A binder to this site on the ABM domain-containing protein from Cytophagales faces two kinds of chemistry at once. The largely helical surface mixes many glutamates, which are costly to remove from water, with leucine and valine side chains that are nonpolar.

Target sequence: MAQFFHHNAFGYCLRCPRTRHLHLCFGNLALVTTTAEFQEFRRFIEEEHERNYSAYRDPEARCIALRTPAERMALVISWQELEQLHEILENTALLLEVEGLLG

Starting nanobody (VHH) sequence: QVQLVESGGGLVQAGGSLRLSCAASGRTSGIRYMAWFRRAPGKEREFVAAISSSTGRTYYTDSVKGRFTISRDHAKNTVSLQMNSLRPEDTAVYYCAAMFLDEDTGKPYASWGQGTRVTVSA

Backbone model:
């Protein structure tokens, strides 16, 4: 059975029991990552969350462009979606650390 | 090299409140989170709440959201857990933890307190 870390209205993160990879799903996207890749993405989103904090009058407008590994492709999301993505990632990260403590 | 002392546990009726405190002493630099865990009779230790030492951001397990509040008093080097609307299911020994991350391996580790008993009667 999949190990569920966090979910909200925008998406979720879980661990696949077969592969042990993290499945991060939000909006129409699904990312399958190792733990190291998850942490890289989390740090990137934390930086974007800080850069885009509180300047927006319409939190639902999709006007935040996030770079992707493809040079001519960007992920465009709203402030509300970025907040929810940040929440998923930060709660998952803490629970991964807790899991490492408890064995 | 971090010592943690919990206090504030006891017996309370359902719907009541308790405030737990945890005093940290020794080498407190490097703490990433101060946290509360609990162990109910016959169960394994589970996470309850945490507060980031660097940002002050708080985290809660789902079953306590809206009822418990973790806070930190920087002047007294203490962390507290305000527990409101207590239920019999909250009965447990509550442990304070100082959470660290090993800089070389990236693995988390913790210093644990001895625990304080909370009993919630129907």
């Amino acid at each position: 059975m999949a190990q569920f870390f966090h979910h909200n209205a925008f998406g979720y993160c879980l661990r696949c029991p077969r592969t042990r990879h993290l499945h991060l799903c939000f909006g129409n996207l699904a990312l399958v990552t190792t733990t190291a890749e998850f942490q890289e993405f989390r740090r990137f989103i934390e930086e974007e969350h800080e850069r885009n904090y509180s300047a927006y009058r319409d939190p639902e407008a999709r006007c935040i462009a996030l770079r992707t590994p493809a040079e001519r492709m960007a992920l465009v999301i709203s402030w509300q979606e970025l907040e929810q993505l940040h929440e998923i990632l930060e709660n998952t990260a803490l629970l991964l650390e807790v899991e490492g403590l408890l064995g | 090299q971090v010592q943690l002392v919990e206090s504030g546990g006891g017996l309370v009726q359902a719907g009541g409140s308790l405030r737990l405190s945890c005093a940290a002493s020794g080498r407190t630099s490097g703490i990433r989170y101060m946290a509360w865990f609990r162990r109910a009779p016959g169960k394994e230790r589970e996470f309850v709440a945490a507060i980031s030492s660097s940002t002050g951001r708080t985290y809660y397990t789902d079953s306590v959201k809206g009822r418990f509040t973790i806070s930190r008093d920087h002047a007294k080097n203490t962390v507290s857990l305000q527990m409101n609307s207590l239920r019999p299911e909250d009965t447990a020994v509550y442990y304070c933890a100082a959470m660290f991350l090993d800089e070389d391996t990236g693995k988390p580790y913790a210093s644990w307190g001895q625990g304080t008993r909370v009993t919630v009667s129907a």

All structures and binding effects described here are computed, and none is measured. Residues are numbered sequentially along each chain, without an antibody numbering scheme.

In the starting model, binder framework residues Phe37, Arg45 and Phe47 together cover target Leu94, Val98 and Leu102, while CDR3 lies against target Leu101. Binder Arg32 forms a salt bridge with target Glu97. Every mutation is made in the binder, and each variant is compared with the running best, initially this starting design.

Mutating Tyr33 to Arg in CDR1 increases predicted affinity. The tyrosine only rests against target Leu94. Arginine keeps that contact, adds salt bridges to target Glu90 and Glu97, and donates a hydrogen bond to the Glu90 backbone. Its aliphatic stem and charged tip appear well matched to a leucine flanked by acids. Arg33 is carried forward.

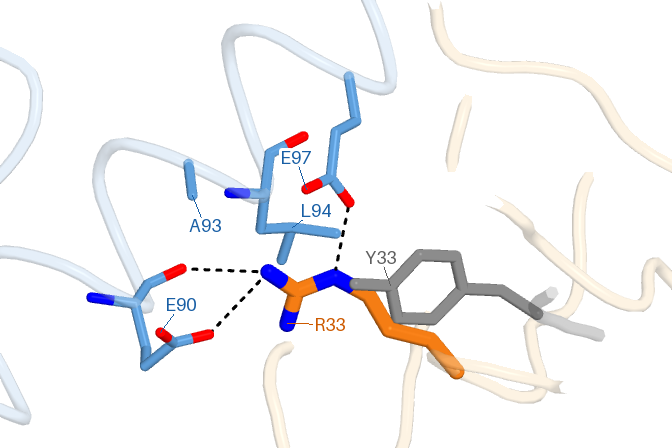
Tyr33 to Arg beside target Glu90, Ala93, Leu94 and Glu97, with the old side chain gray, the new one orange and target residues blue. In every panel, a dashed line is a polar contact in that particular model; the text follows the consensus of the predictions, so the two can differ.

Combining Ser29 to Phe, Arg33 to Phe and Glu103 to Pro is predicted to be strongly deleterious. The variant cannot be placed reliably on the target, so its contacts are unknown. Ser29 has no persistent contact to lose, but the other mutations remove the Arg33 salt bridges and the pairing of binder Glu103 with target Arg43. These losses may contribute, although no single mutation can be blamed.

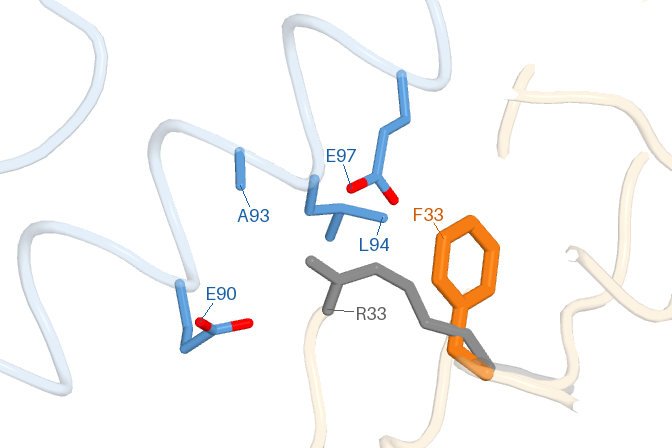
Arg33 to Phe, overlaid on the earlier design's pose, with target Glu90, Ala93, Leu94 and Glu97.

Arg57 to Lys in CDR2 leaves predicted binding essentially unchanged. The arginine pairs with target Glu83, hydrogen bonds to His86 and lies against Glu87, whereas lysine holds no lasting contact. These interactions therefore seem to add little net stability. The running best keeps Arg57.

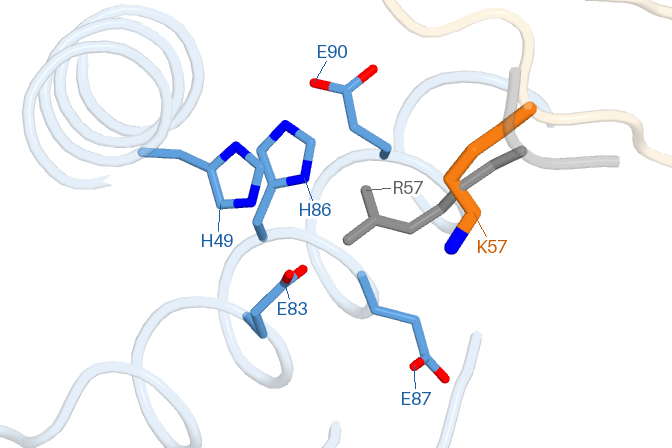
Arg57 to Lys near target His49, Glu83, His86, Glu87 and Glu90.

With Ala50 to Leu in CDR2, the nanobody is predicted to bind much more weakly. Either side chain touches target Leu94, so the added bulk finds no new partner, and binder Arg32 loses its salt bridge to target Glu90 and its packing against Glu97. A likely reading is that leucine overfills a small space and disturbs the fit nearby. Alanine stays.

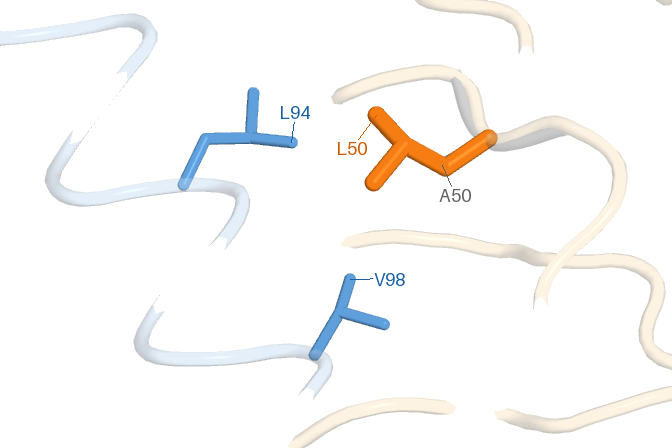
Ala50 to Leu with target Leu94 and Val98, the old binder superposed on the new pose.

Ser54 to Arg, also in CDR2, is predicted to be beneficial. Serine only grazes target Glu46. The longer arginine forms a salt bridge with it, hydrogen bonds to target His49 and His86, and rests against Glu50. Its reach and charge plausibly let it engage a polar patch too distant for serine. Arg54 joins Arg33 in the running best.

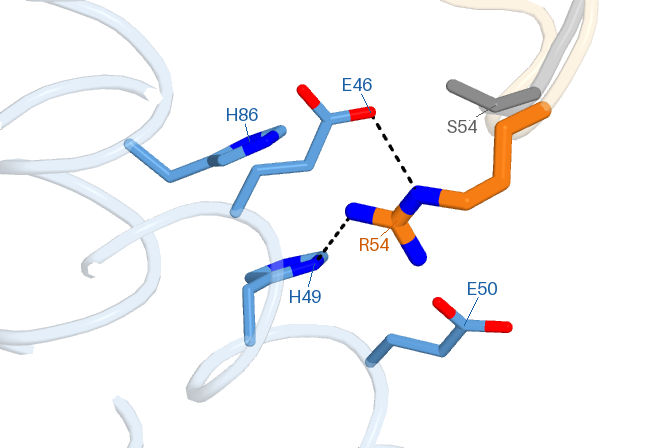
Ser54 to Arg among target Glu46, His49, Glu50 and His86.

Changing Gly106 to Tyr in CDR3 sharply reduces predicted binding. Glycine has no stable target contact, and the variant yields no dependable model of the complex, so contacts do not explain the result. The mutation is not retained in this step.

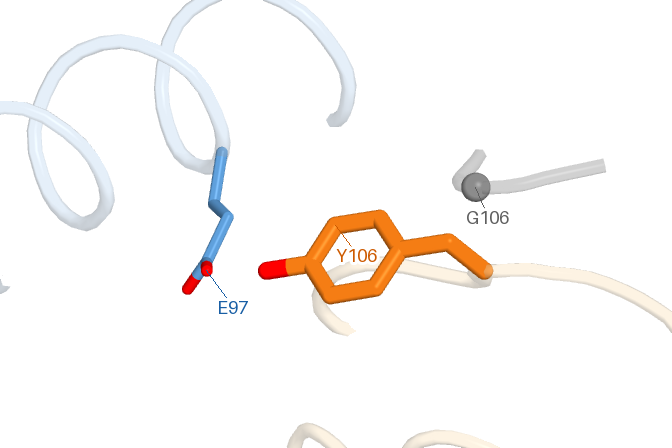
Gly106 to Tyr, overlaid on the earlier design's pose, with target Glu97.

Arg33 to Phe, now on its own, is predicted to be very harmful. The binder shifts, and the ring settles against target Val98 and Leu102, away from the arginine's partners Glu90, Leu94 and Glu97. Binder Arg32 also loses target Glu90, and binder Phe47 and Arg54 lose target Leu94 and His49, respectively. Arg33 thus appears to help set the binder's position along the helix, and it is kept.

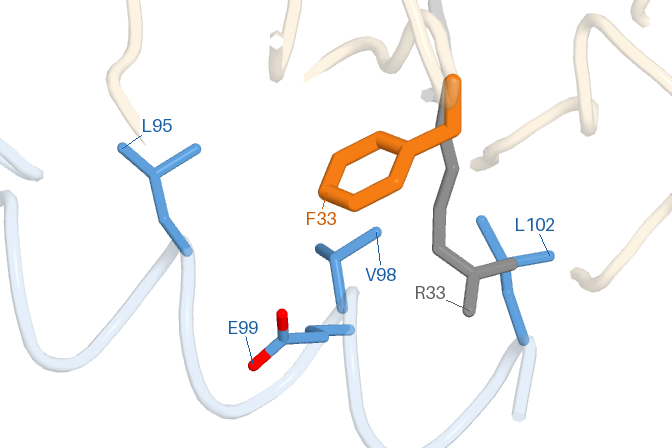
Arg33 to Phe with target Leu95, Val98, Glu99 and Leu102, the old binder superposed on the new pose.

For Arg33 to Glu, predicted affinity decreases. Glutamate still touches target Leu94, but it gives up the salt bridges and brings a negative charge close to target Glu97. A new pairing of binder Arg54 with target Glu50 does not make up the difference. The penalty is smaller than with phenylalanine, perhaps because glutamate stays at the original spot. The running best stands.

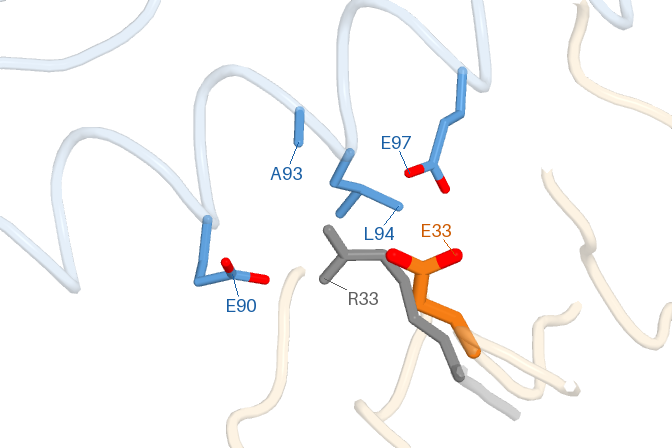
Arg33 to Glu beside target Glu90, Ala93, Leu94 and Glu97.

Phe100 to Tyr in CDR3 is predicted to be neutral. Neither ring makes sustained contact with the target, which suggests that the added hydroxyl has nothing to engage. The binder keeps Phe100.

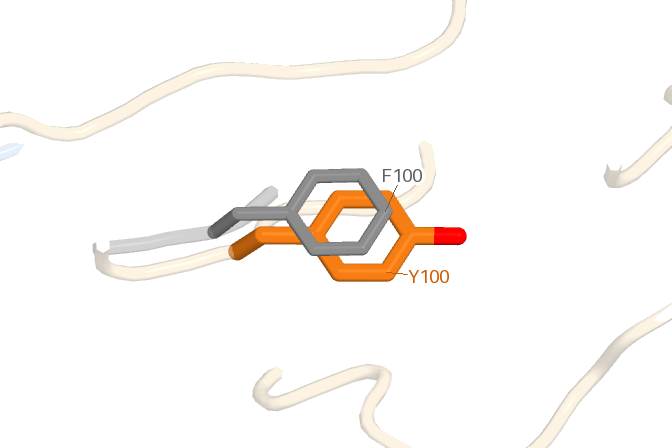
Phe100 to Tyr, with no target residue close enough to be drawn.

Replacing Tyr109 with Asp in CDR3 has little effect on predicted affinity. Both residues merely brush target Leu101, and the loss of packing between binder Arg32 and target Glu97 carries no evident cost. This marginal position seems to tolerate very different side chains, but the mutation is not adopted.

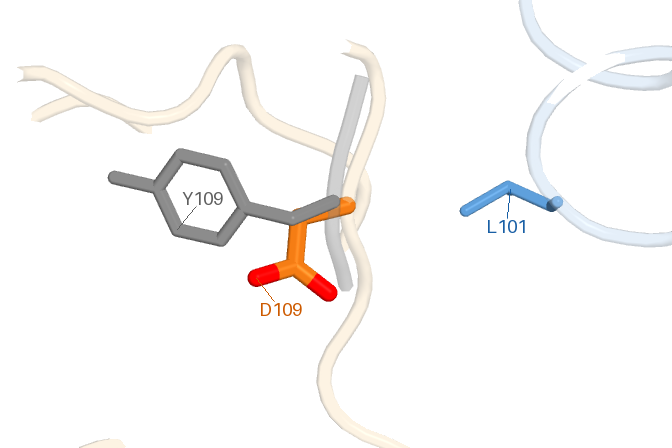
Tyr109 to Asp near target Leu101.

The Arg32 to Lys variant in CDR1 is predicted to bind more weakly. Arginine bridges target Glu90 and Glu97, despite lying near the positively charged target Arg42. Lysine keeps no steady partner, binder Arg33 loses its bonds to target Glu90, and binder Arg54 loses target His49. Charge alone is apparently insufficient here, and the broad guanidinium group may help organize neighboring contacts. Arg32 is retained.

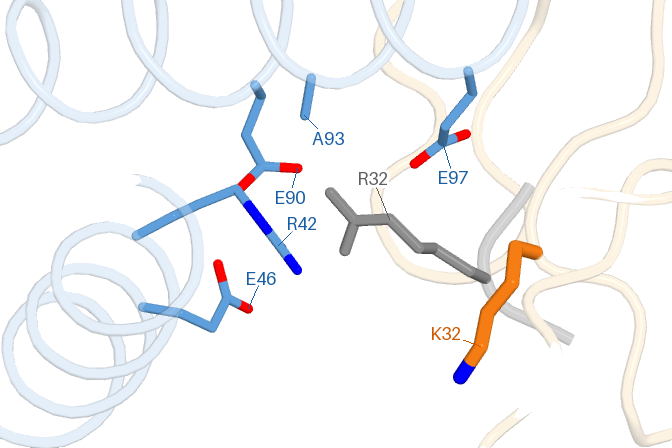
Arg32 to Lys with target Arg42, Glu46, Glu90, Ala93 and Glu97.

Arg32 to Tyr also reduces predicted binding. Tyrosine hydrogen bonds to target Arg42 and Glu97 and removes the like-charge pairing at this position, but it cannot form salt bridges. Binder Arg33 again loses target Glu90 and now sits near target Arg42 itself. Both replacements suggest that the adjacent CDR1 arginines work as a unit, and the pair remains in the running best.

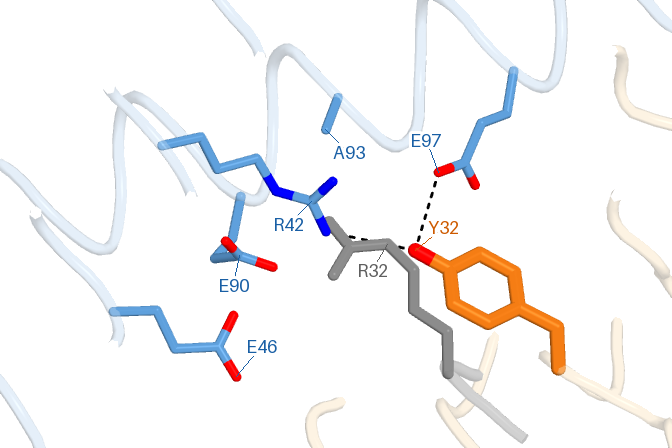
Arg32 to Tyr with target Arg42, Glu46, Glu90, Ala93 and Glu97.

Tyr59 to Arg in CDR2 is predicted to be highly deleterious. The tyrosine lies across target Asn91, Leu94 and Leu95, while the variant has no trustworthy bound arrangement. This largely nonpolar patch probably suits a ring better than a charge, however acidic the wider site is. Tyr59 stays.

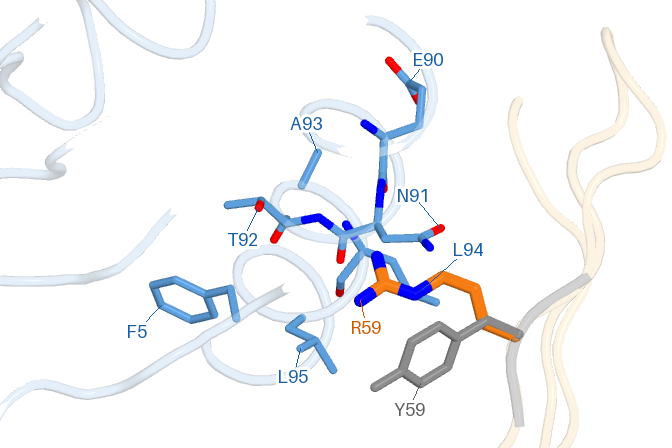
Tyr59 to Arg, overlaid on the earlier design's pose, with target residues including Phe5, Asn91, Leu94 and Leu95.

When Ser29 to Asp, Gly106 to Tyr and Tyr109 to Ser are made together, predicted affinity increases. Position 29 still has no regular contact, and position 109 still only skims target Leu101. Tyr106, however, now lies against target Gln39 and Glu40, and binder Glu103 gains a salt bridge and a backbone hydrogen bond with target Arg43. Since Tyr106 alone is predicted to be very harmful, its effect evidently depends on one or both companions. A smaller residue at 109 might let the loop rearrange, but no variant isolates this. All three mutations are carried forward.

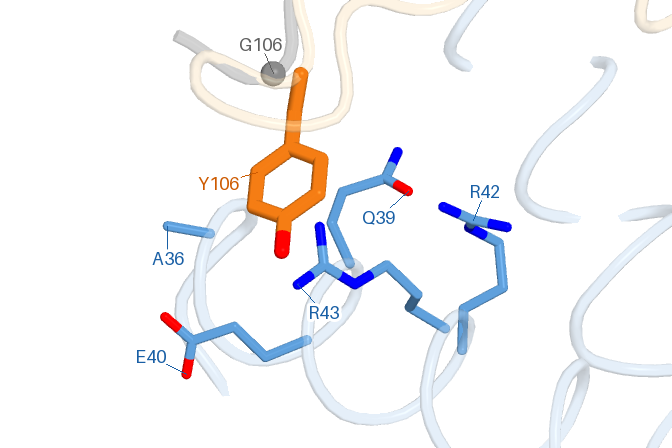
Gly106 to Tyr with target Ala36, Gln39, Glu40, Arg42 and Arg43.

Glu103 to Thr in CDR3 is predicted to be harmless. The salt bridge to target Arg43 disappears while the backbone hydrogen bond persists. The charge pair seems dispensable, as is common when water competes for both partners. Glu103 remains in the running best.

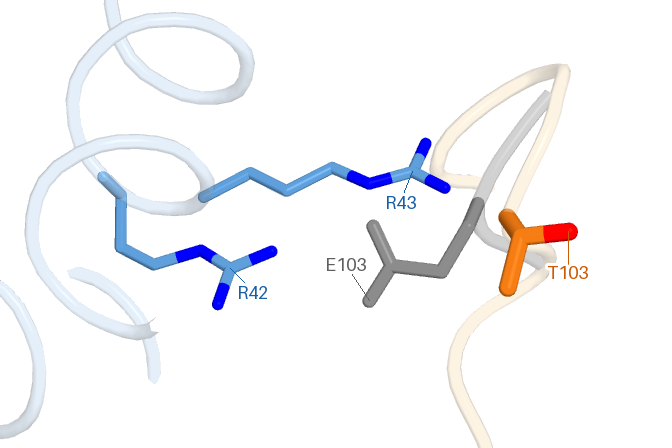
Glu103 to Thr near target Arg42 and Arg43.

A variant carrying Arg32 to Tyr, Tyr59 to Arg and Ser109 to Ala is predicted to bind far more weakly. No reliable complex emerges. It lacks the Arg32 charge that pairs with target Glu90 and Glu97 and the Tyr59 ring that covers target Leu94 and Leu95. Each of those mutations is already unfavorable alone, and the effect of Ala109 cannot be separated. None is kept.

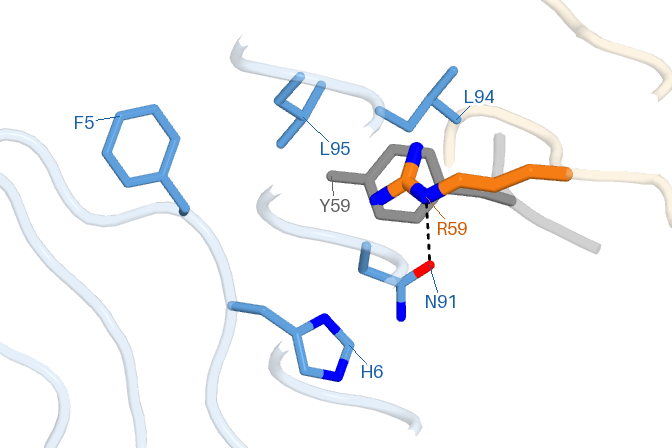
Tyr59 to Arg with target Phe5, His6, Asn91, Leu94 and Leu95.

Together, Arg33 to Asn, Arg54 to Asn and Tyr106 to Leu decrease predicted affinity. Asn33 scarcely reaches target Leu94 and Glu97, and Asn54 offers only a hydrogen bond to target Glu46. Leu106 preserves the contacts with target Gln39 and Glu40 and adds Ala36. Shortening and neutralizing the arginines is the likeliest cause, though the mutations are not tested separately. The variant is set aside.

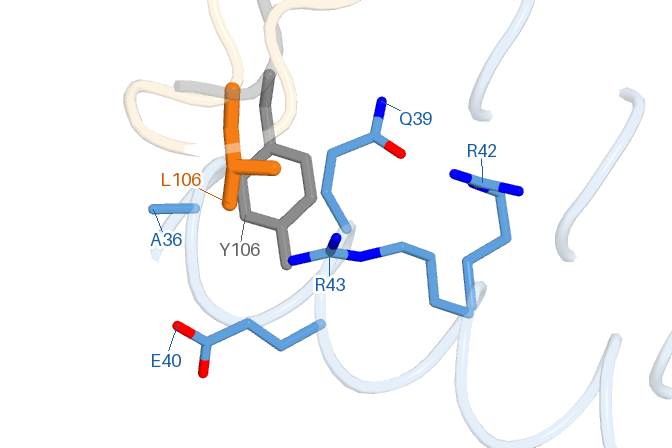
Tyr106 to Leu with target Ala36, Gln39, Glu40, Arg42 and Arg43.

With Pro108 to Asn in CDR3, predicted binding is about the same. Proline touches target Glu97, Gly100 and Leu101, whereas asparagine contacts only Glu97, adding a hydrogen bond to its backbone. Binder Trp112 picks up target Leu101, and binder Glu103 loses its salt bridge. Gains and losses appear to balance, and proline is retained.

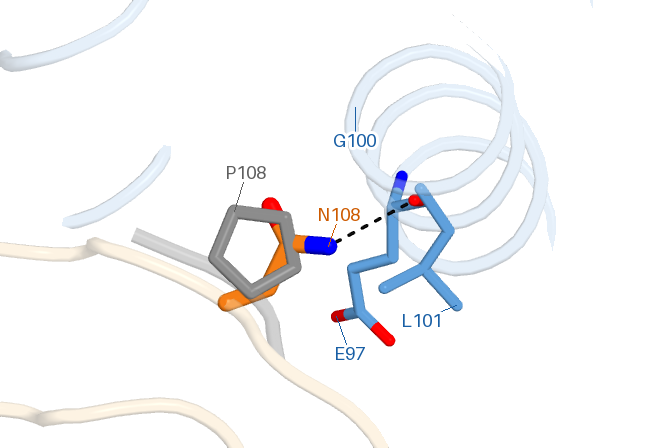
Pro108 to Asn beside target Glu97, Gly100 and Leu101.

The best design overall carries Ser29 to Asp, Tyr33 to Arg, Ser54 to Arg, Gly106 to Tyr and Tyr109 to Ser. It is predicted to bind much more tightly than the starting nanobody, and its interface is modelled with confidence.

Final sequence: QVQLVESGGGLVQAGGSLRLSCAASGRTDGIRRMAWFRRAPGKEREFVAAISSRTGRTYYTDSVKGRFTISRDHAKNTVSLQMNSLRPEDTAVYYCAAMFLDEDTYKPSASWGQGTRVTVSA

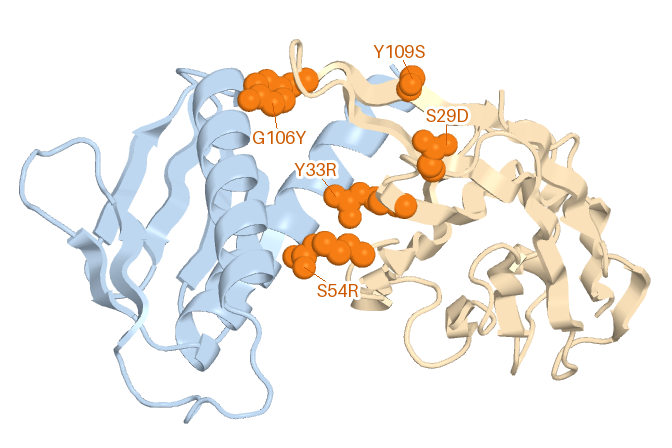
The whole final complex, with the target pale blue, the binder pale orange and side chains that differ from the start as orange spheres.

For this target, the predictions favor arginine at binder positions 32 and 33, facing target Glu90 and Glu97, and at position 54, reaching target Glu46, His49 and His86. Beside these charges they favor a close fit over the nonpolar stretch from target Leu94 to Leu102, with an aromatic Tyr59 and a small Ala50 in the binder. Binder Phe37, Phe47 and Met99 also cover that stretch, although no variant tests them. Binder Tyr106 extends the interface to target Gln39 and Glu40, but is favored only in the combination with Asp29 and Ser109. Binder positions 57, 100, 103, 108 and 109 tolerate the single substitutions tried. The models argue against replacing the CDR1 arginines, even with lysine at 32, and against adding bulk at 50, placing arginine at 59, or introducing Tyr106 alone.